The binder covers a largely helical surface of a PilZ domain-containing protein from Desulfobacterales. Here the target presents the rings of F95, H96 and Y103 among the polar and charged D92, N99 and R102, while its loops add the hydrophobic L59 and I66.

Target sequence: MEKNKRRFTRIPFKVGARIDIKDQSYTVNEIFNLSIGGCLLPVSEKLKTGIKCLVRITLSEINDNIGVWVEGEVVRSENNLTAVKFTKIDPDSLFHLQNIIRYNAPDSIAIEEEIESHPGII

Starting minibinder, 92 residues: HEEEEEEEKEEEEEAERRFRRLKRKLEDLLERLRTGNFSGEEYKEADEEFKEYFMDYMELHVLHRGDPRIKELRDIAKEIQAALRAILRAQQ

The predicted pose of the binder on its target:
Amino acid sequence: MEKNKRRFTRIPFKVGARIDIKDQSYTVNEIFNLSIGGCLLPVSEKLKTGIKCLVRITLSEINDNIGVWVEGEVVRSENNLTAVKFTKIDPDSLFHLQNIIRYNAPDSIAIEEEIESHPGII
Amino acid sequence: HEEEEEEEKEEEEEAERRFRRLKRKLEDLLERLRTGNFSGEEYKEADEEFKEYFMDYMELHVLHRGDPRIKELRDIAKEIQAALRAILRAQQ
């Protein structure tokens, strides 16, 4: 049996994301792993580790103006996947992100503990 | 045209009704959370009720971006979330 350390959290709803780096934008239709601390995006371009970025997580398939903006940093980009750690988020967007995760996670108790250990990225 | 003005007035009246209705639902839920005893099943029911209201709030947020009534709703929703979290912790 594989050890219980998960590399990717399943995301139960279909949302898109956009990642902005300088004057380049990449849009994806799926987020493989979304947590309070980061996400994994299927971006085909190889991005430089350590680059600051702005991630918009779209909250509604019907209205893609509903979104959460999070500042992050690319921590890995390989195999057409880019891992971003979140570094800054405004308080209102944090509230929105927390609830999106809470209501789409398979284990609400583990999520509540994760939220408490990361009460605000800023 | 007077028809356009009548339509705008009806839209604003509908928006006000939606804001007021959601505010009442949020305030009622918050009061119940602060004064009631919640078991695991009652917690799950309240959490599902809040999930529904949170989705309504997000829709209003998009439709009425910048409206001060949005912040009012968000503040109540934050209190509900804190109350739900406290109830969950008390069951551990």
């Amino acid at each position: 049996m594989e050890k219980n350390k998960r590399r990717f959290t399943r995301i139960p709803f279909k949302v898109g994301a956009r990642i902005d780096i300088k004057d380049q934008s990449y849009t994806v239709n799926e987020i493989f792993n979304l947590s309070i601390g980061g996400c994994l995006l299927p971006v085909s371009e190889k991005l430089k580790t350590g680059i600051k970025c702005l991630v918009r997580i779209t909250l509604s398939e019907i209205n893609d103006n509903i979104g959460v903006w999070v500042e992050g940093e690319v921590v890995r980009s390989e195999n057409n996947l880019t891992a971003v750690k979140f570094t800054k988020i405004d308080p209102d967007s944090l509230f929105h992100l927390q609830n999106i995760i809470r209501y789409n996670a398979p284990d609400s108790i583990a999520i509540e503990e994760e939220i408490e250990s990361h009460p605000g990225i800023i | 045209h007077e028809e356009e003005e009548e339509e705008e007035k009806e839209e604003e009246e509908e928006a006000e009704r939606r804001f007021r209705r959601l505010k009442r639902k949020l305030e009622d839920l918050l009061e119940r959370l602060r004064t009631g005893n919640f078991s695991g099943e009652e917690y799950k029911e309240a959490d599902e009720e809040f999930k529904e209201y949170f989705m309504d709030y997000m829709e209003l947020h998009v439709l009425h971006r910048g409206d001060p009534r949005i912040k009012e709703l968000r503040d109540i929703a934050k209190e509900i979330q804190a109350a739900l979290r406290a109830i969950l912790r008390a069951q551990q």

The binder meets this surface with helices 2 and 3. Each round edits the running best, and edits carry forward only when they improve on it. All structures and changes in binding described here are computational predictions, not experimental observations.

Round 1 makes Q81N in helix 3, and computed binding goes up. Glutamine hydrogen-bonds to target N99 and rests against target R102. Asparagine, one carbon shorter, hydrogen-bonds to both, which suggests that its amide is better placed. The edit is kept.

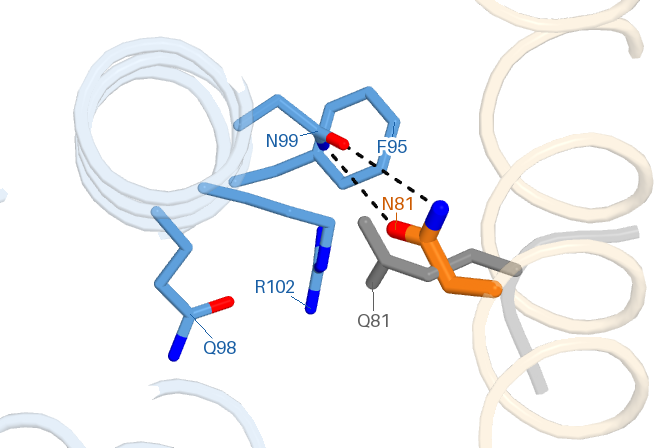
Q81N beside target N99 and R102, with the old side chain gray, the new one orange and target residues blue. These views use one predicted model apiece and draw its polar contacts as dashes; the text goes by what most predictions agree on, which may be fewer bonds.

Round 2 combines K51Q and M58L in helix 2 with R74E in helix 3, giving a poorer predicted binder. The pose shifts, and although Q51 still touches target Y103, position 58 leaves target L59 and H96 for F13. R74E replaces a salt bridge to target D92 with like charges side by side, a plausible cost that this round cannot isolate.

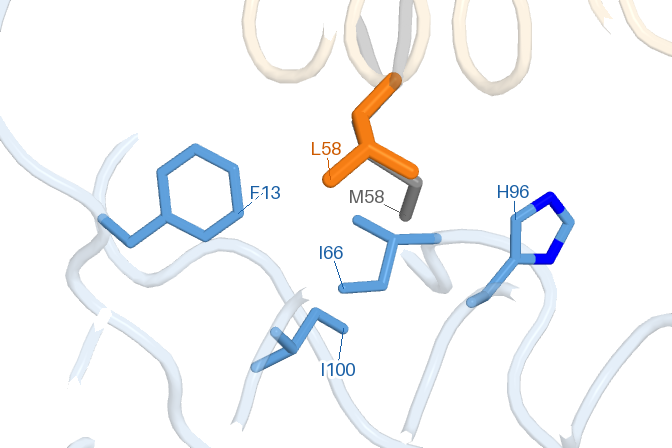
M58L near target F13, I66 and H96, with the old binder laid onto the new pose.

Round 3 brings D47W in helix 2, R85Y in helix 3 and Q92D at the binder's end; computed binding goes down sharply. Before, D47 grazes target Y103, R85 pairs with target E112 and Q92 touches target I109. The variant has no reliable placement, so its new contacts cannot be read.

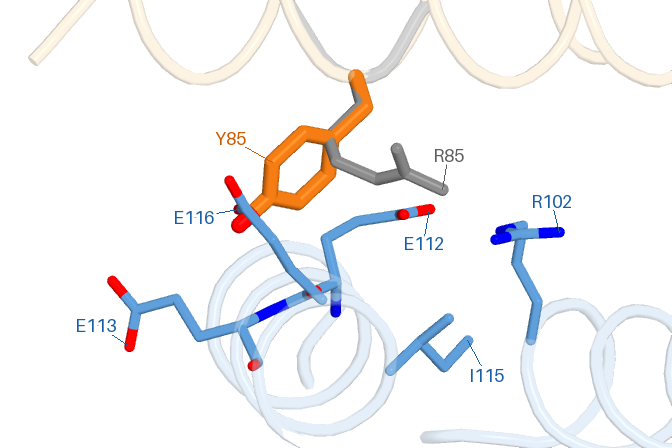
R85Y near target R102, E112 and E116, with the variant laid onto the earlier pose.

In round 4, K51E and M58R make a much poorer predicted binder, again without a dependable pose. K51 had lain against target Y103, and M58 against target L59 and H96. Reversing one charge and putting another into a partly hydrophobic site could each be responsible.

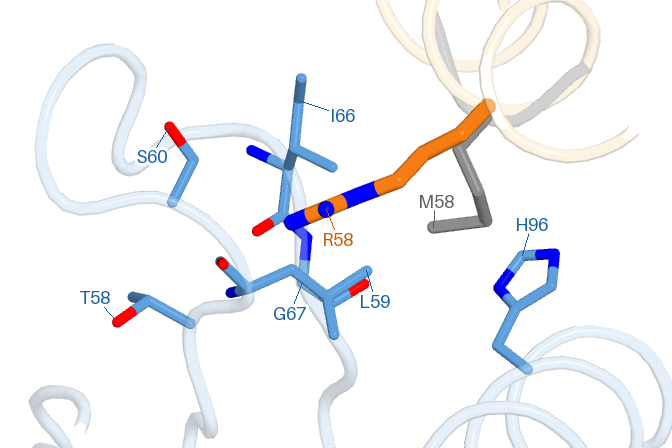
M58R near target L59, I66 and H96, with the variant laid onto the earlier pose.

Round 5 tests D47Y alone, and computed binding goes down steeply. A light touch on target Y103 gives way to an uncertain placement. Together with round 3, this suggests that a large aromatic ring cannot stand in for the small acid here.

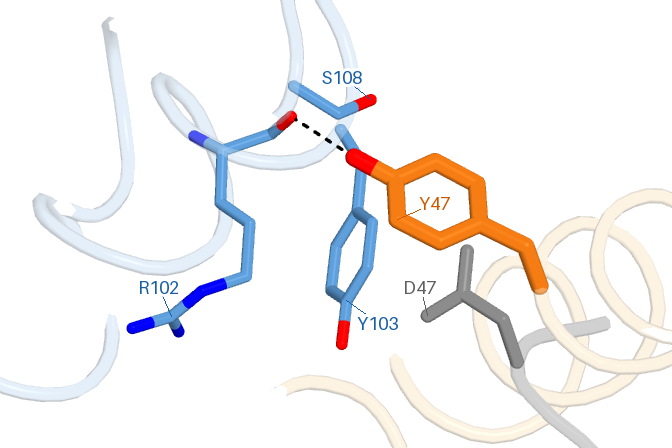
D47Y beside target R102, Y103 and S108.

Round 6 pairs M58Q with R74K and yields a far poorer predicted binder with no settled pose. Glutamine is more polar than the methionine that touched target L59, and lysine lacks the flat guanidinium group of the arginine that met target D92 and F95. Either difference may matter.

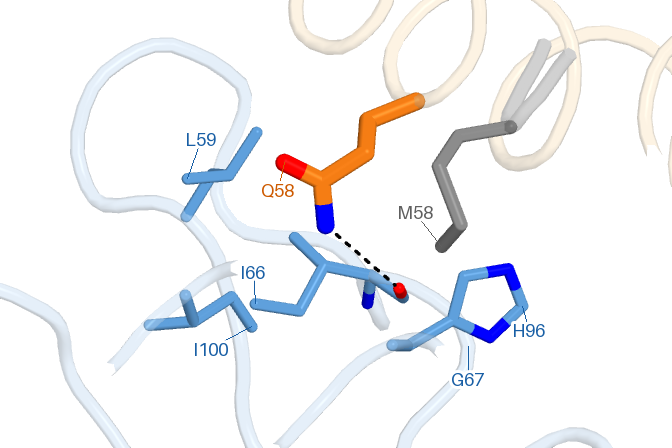
M58Q among target L59, I66, H96 and I100.

With V62A in helix 2 and L88R in helix 3, round 7 sends computed binding up sharply. Alanine keeps valine's contacts with target N65 and I66, and binder R65 gains a hydrogen bond to the backbone of target N65, so a smaller side chain may let the helix settle against this loop. R88 gives up leucine's contacts with target S108 and I109, while binder N81 and R85 lose their bonds to target R102 and E112, respectively. The contacts do not explain so large a gain or assign it to one edit. Both are kept.

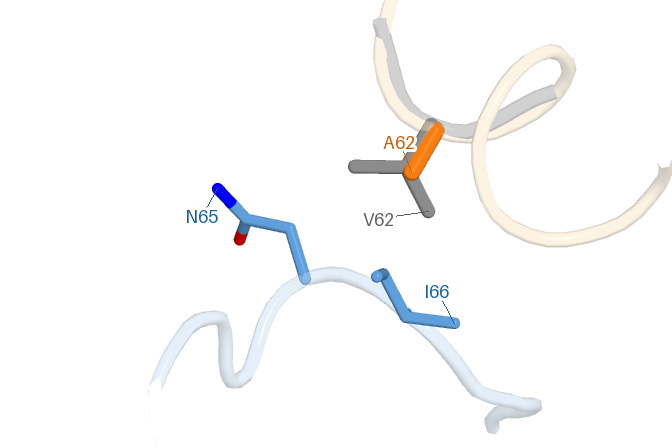
V62A beside target N65 and I66, with the old binder laid onto the new pose.

Round 8 places E48W, F54Y and A62V in helix 2, and the result is a much poorer predicted binder that cannot be placed reliably. E48 had no steady partner, whereas F54 sat against target F13, H96 and N99, where an added hydroxyl may not fit. Restoring valine beside target I66 could also contribute.

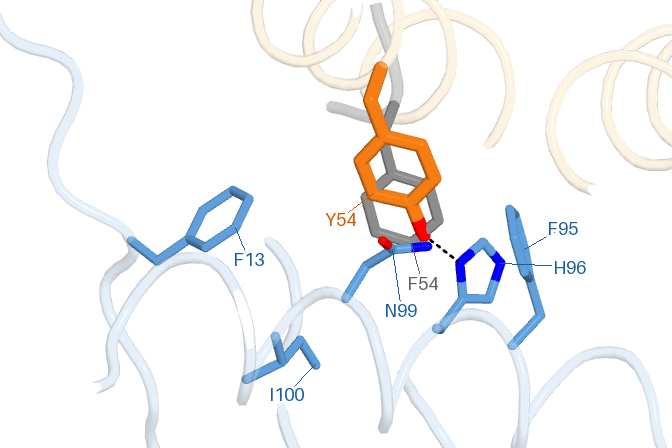
F54Y among target F13, H96, N99 and I100.

In round 9, E48F and K51E in helix 2 join L84A in helix 3, and computed binding goes far down. F48 gains contact with target R6, and E51 adds a salt bridge to target R10 while staying against F13 and Y103. A84 loses only a faint touch on target Y103. These contacts leave the drop unexplained.

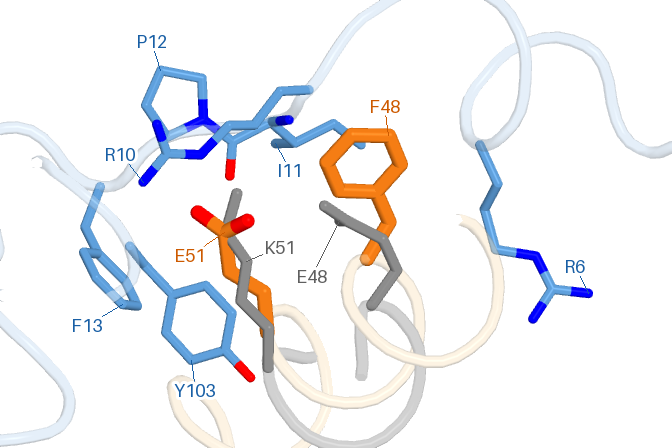
K51E and E48F near target R6, R10, F13 and Y103.

Round 10 makes R21E and R32Y in helix 1 and M55L in helix 2, producing a better predicted binder. Position 21 stays off the interface, Y32 newly reaches target K3, and L55 retains target F13 while releasing L59. The tyrosine ring may supply useful packing, though no edit is tested alone. All three are kept.

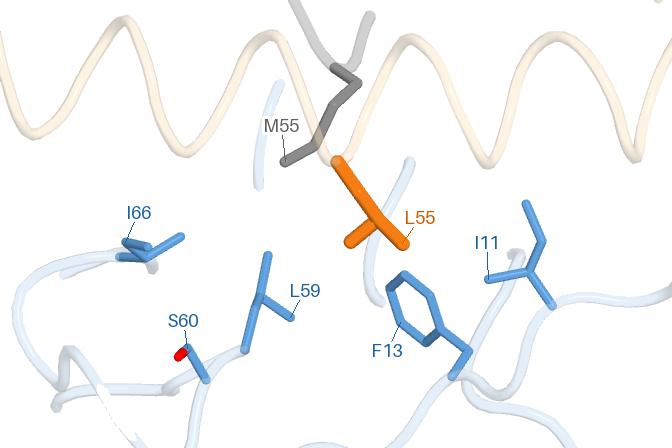
M55L near target I11, F13 and L59.

Round 11 tries Y57A and E59Q in helix 2, and computed binding goes down heavily. Position 59 touches target I66 either way, but alanine loses tyrosine's hydrogen bond and most of its packing with target H96. That loss is the likelier cause, even though binder H61 gains a hydrogen bond to the same histidine.

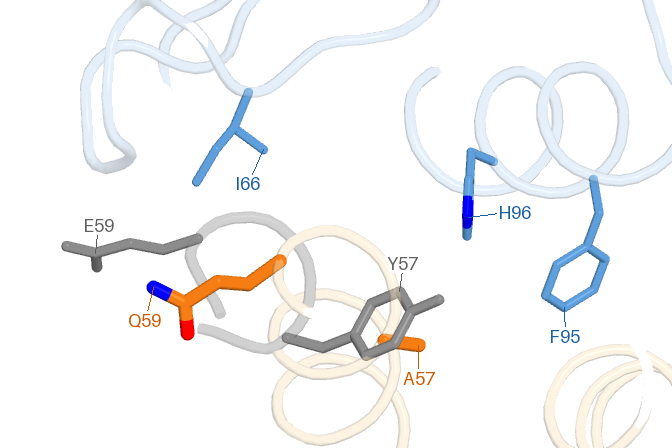
Y57A and E59Q beside target I66, F95 and H96.

In round 12, K51R leaves computed binding about level. Arginine preserves the hydrogen bond to the backbone of target I11 and the packing against target F13 and Y103, adding a salt bridge to target E61. Either long, positive side chain seems to serve, and the running best keeps lysine.

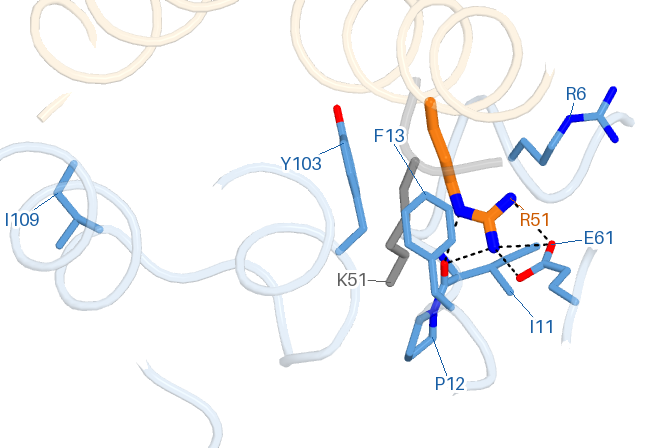
K51R among target I11, F13, E61 and Y103.

Round 13 makes the single edit F54L, giving a far poorer predicted binder with no trustworthy pose. Phenylalanine lies against target H96, N99 and I100. Leucine is also hydrophobic, so the site appears to need the ring's size and flat shape.

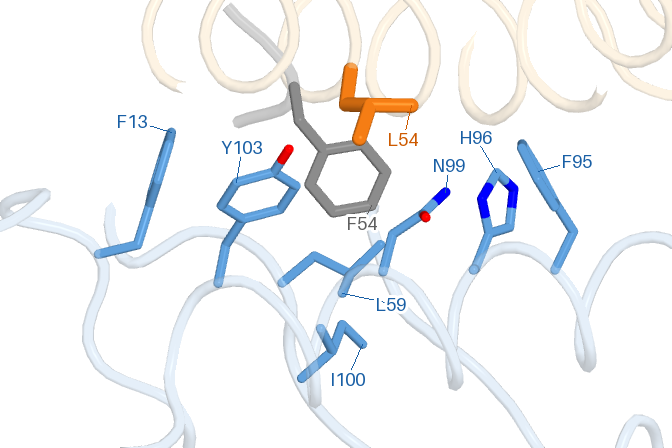
F54L among target H96, N99 and I100.

Round 14 sets K44E, F50M and H61Y in helix 2, and computed binding is essentially unchanged. Position 44 has no steady partner before or after. M50 only grazes target Y103, which also loses contacts with binder D47, while Y61 keeps target H96 and adds target D92. Gains may offset losses, and the edits are not kept.

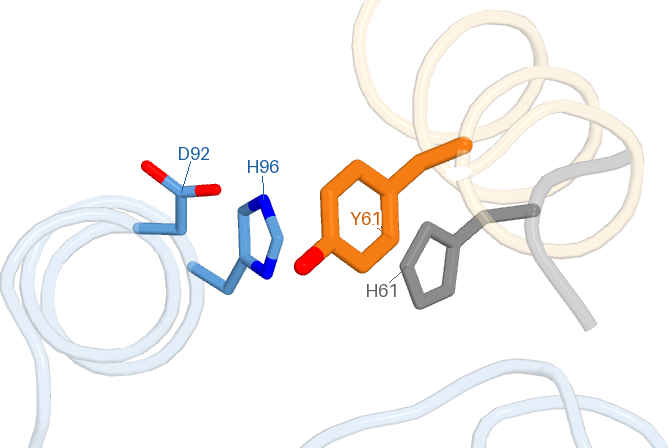
H61Y beside target D92 and H96.

Round 15 couples F50M with L63D in helix 2, and computed binding goes down markedly. Binder positions 50 and 47 again loosen their hold on target Y103. Position 63 has no steady target contact in either form, but aspartate favors helices less than leucine does. Given round 14, F50M cannot simply take the blame.

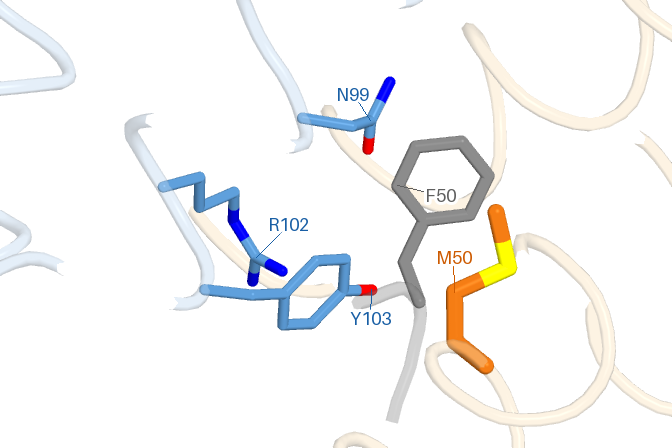
F50M near target N99, R102 and Y103.

In round 16, L29V in helix 1 and A77M in helix 3 make a much poorer predicted binder. V29 loses a slight contact with target R6, M77 touches target F95 as alanine did, and binder D47 loses contacts with target R102 and Y103. Added bulk at 77 could displace the binder, or the branched valine could disturb its helix.

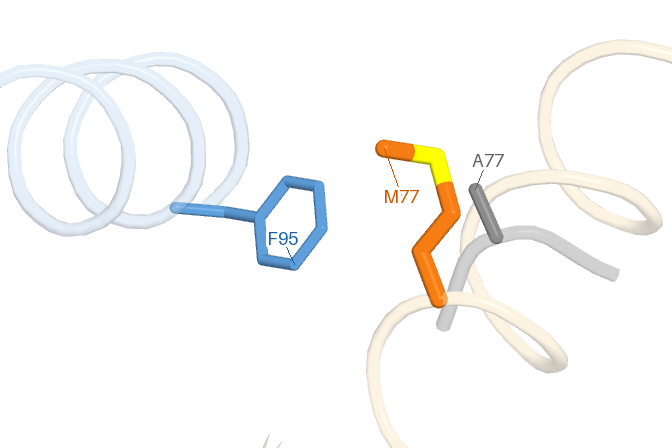
A77M beside target F95.

Round 17 joins L29V to R88H, and computed binding goes far down. H88 trades a glancing contact with target E112 for packing against I109, V29 again leaves target R6, and binder F54 loses target I100. Suspicion falls on the shared L29V, although it is never isolated.

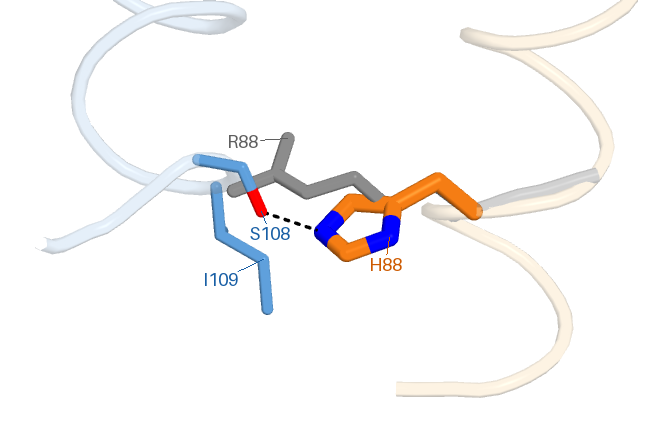
R88H near target S108 and I109, with the old binder laid onto the new pose.

Round 18 combines K51E and Y57G into a far poorer predicted binder with no reliable pose. Glycine removes the ring that engaged target H96 and tends to weaken helices, while glutamate reverses the charge beside target I11, F13 and Y103. Both may contribute.

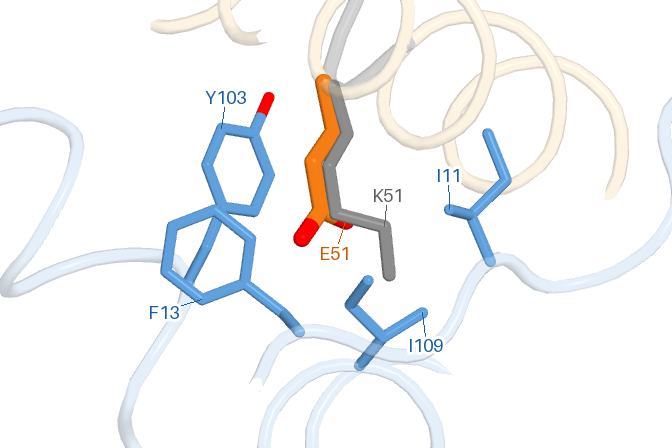
K51E near target I11, F13 and Y103, with the variant laid onto the earlier pose.

The overall best is the round 10 design, a far better predicted binder than the start, with a confidently modelled interface. It carries R21E, R32Y, M55L, V62A, Q81N and L88R.

Final sequence: HEEEEEEEKEEEEEAERRFRELKRKLEDLLEYLRTGNFSGEEYKEADEEFKEYFLDYMELHALHRGDPRIKELRDIAKEINAALRAIRRAQQ

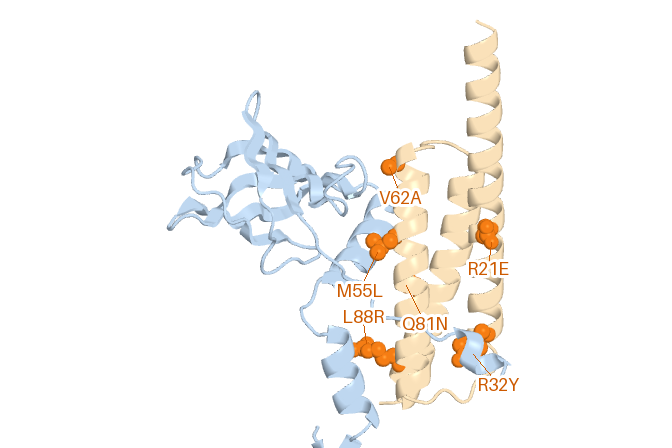
The final complex, with the target pale blue, the binder pale orange and side chains that differ from the start as orange spheres.

The predictions favor a binder whose helix 2 gathers aromatic and hydrophobic side chains around target H96: phenylalanine at 54, a hydrogen-bonding tyrosine at 57 and methionine at 58. Beside target Y103, they favor a small acid at 47, a long positive side chain at 51 and, less certainly, phenylalanine at 50. Helix 3 supplies asparagine at 81 for target N99 and arginine at 74 for target D92 and F95. Alanine at 62, facing target I66, belongs to the largest predicted gain, though it shares that round with L88R.

The clearest things to avoid are a bulky ring at 47 and loss of the ring at 54. Combined edits also argue against acids at 51 or 74, a tiny residue at 57, polar residues at 58 and valine at 29.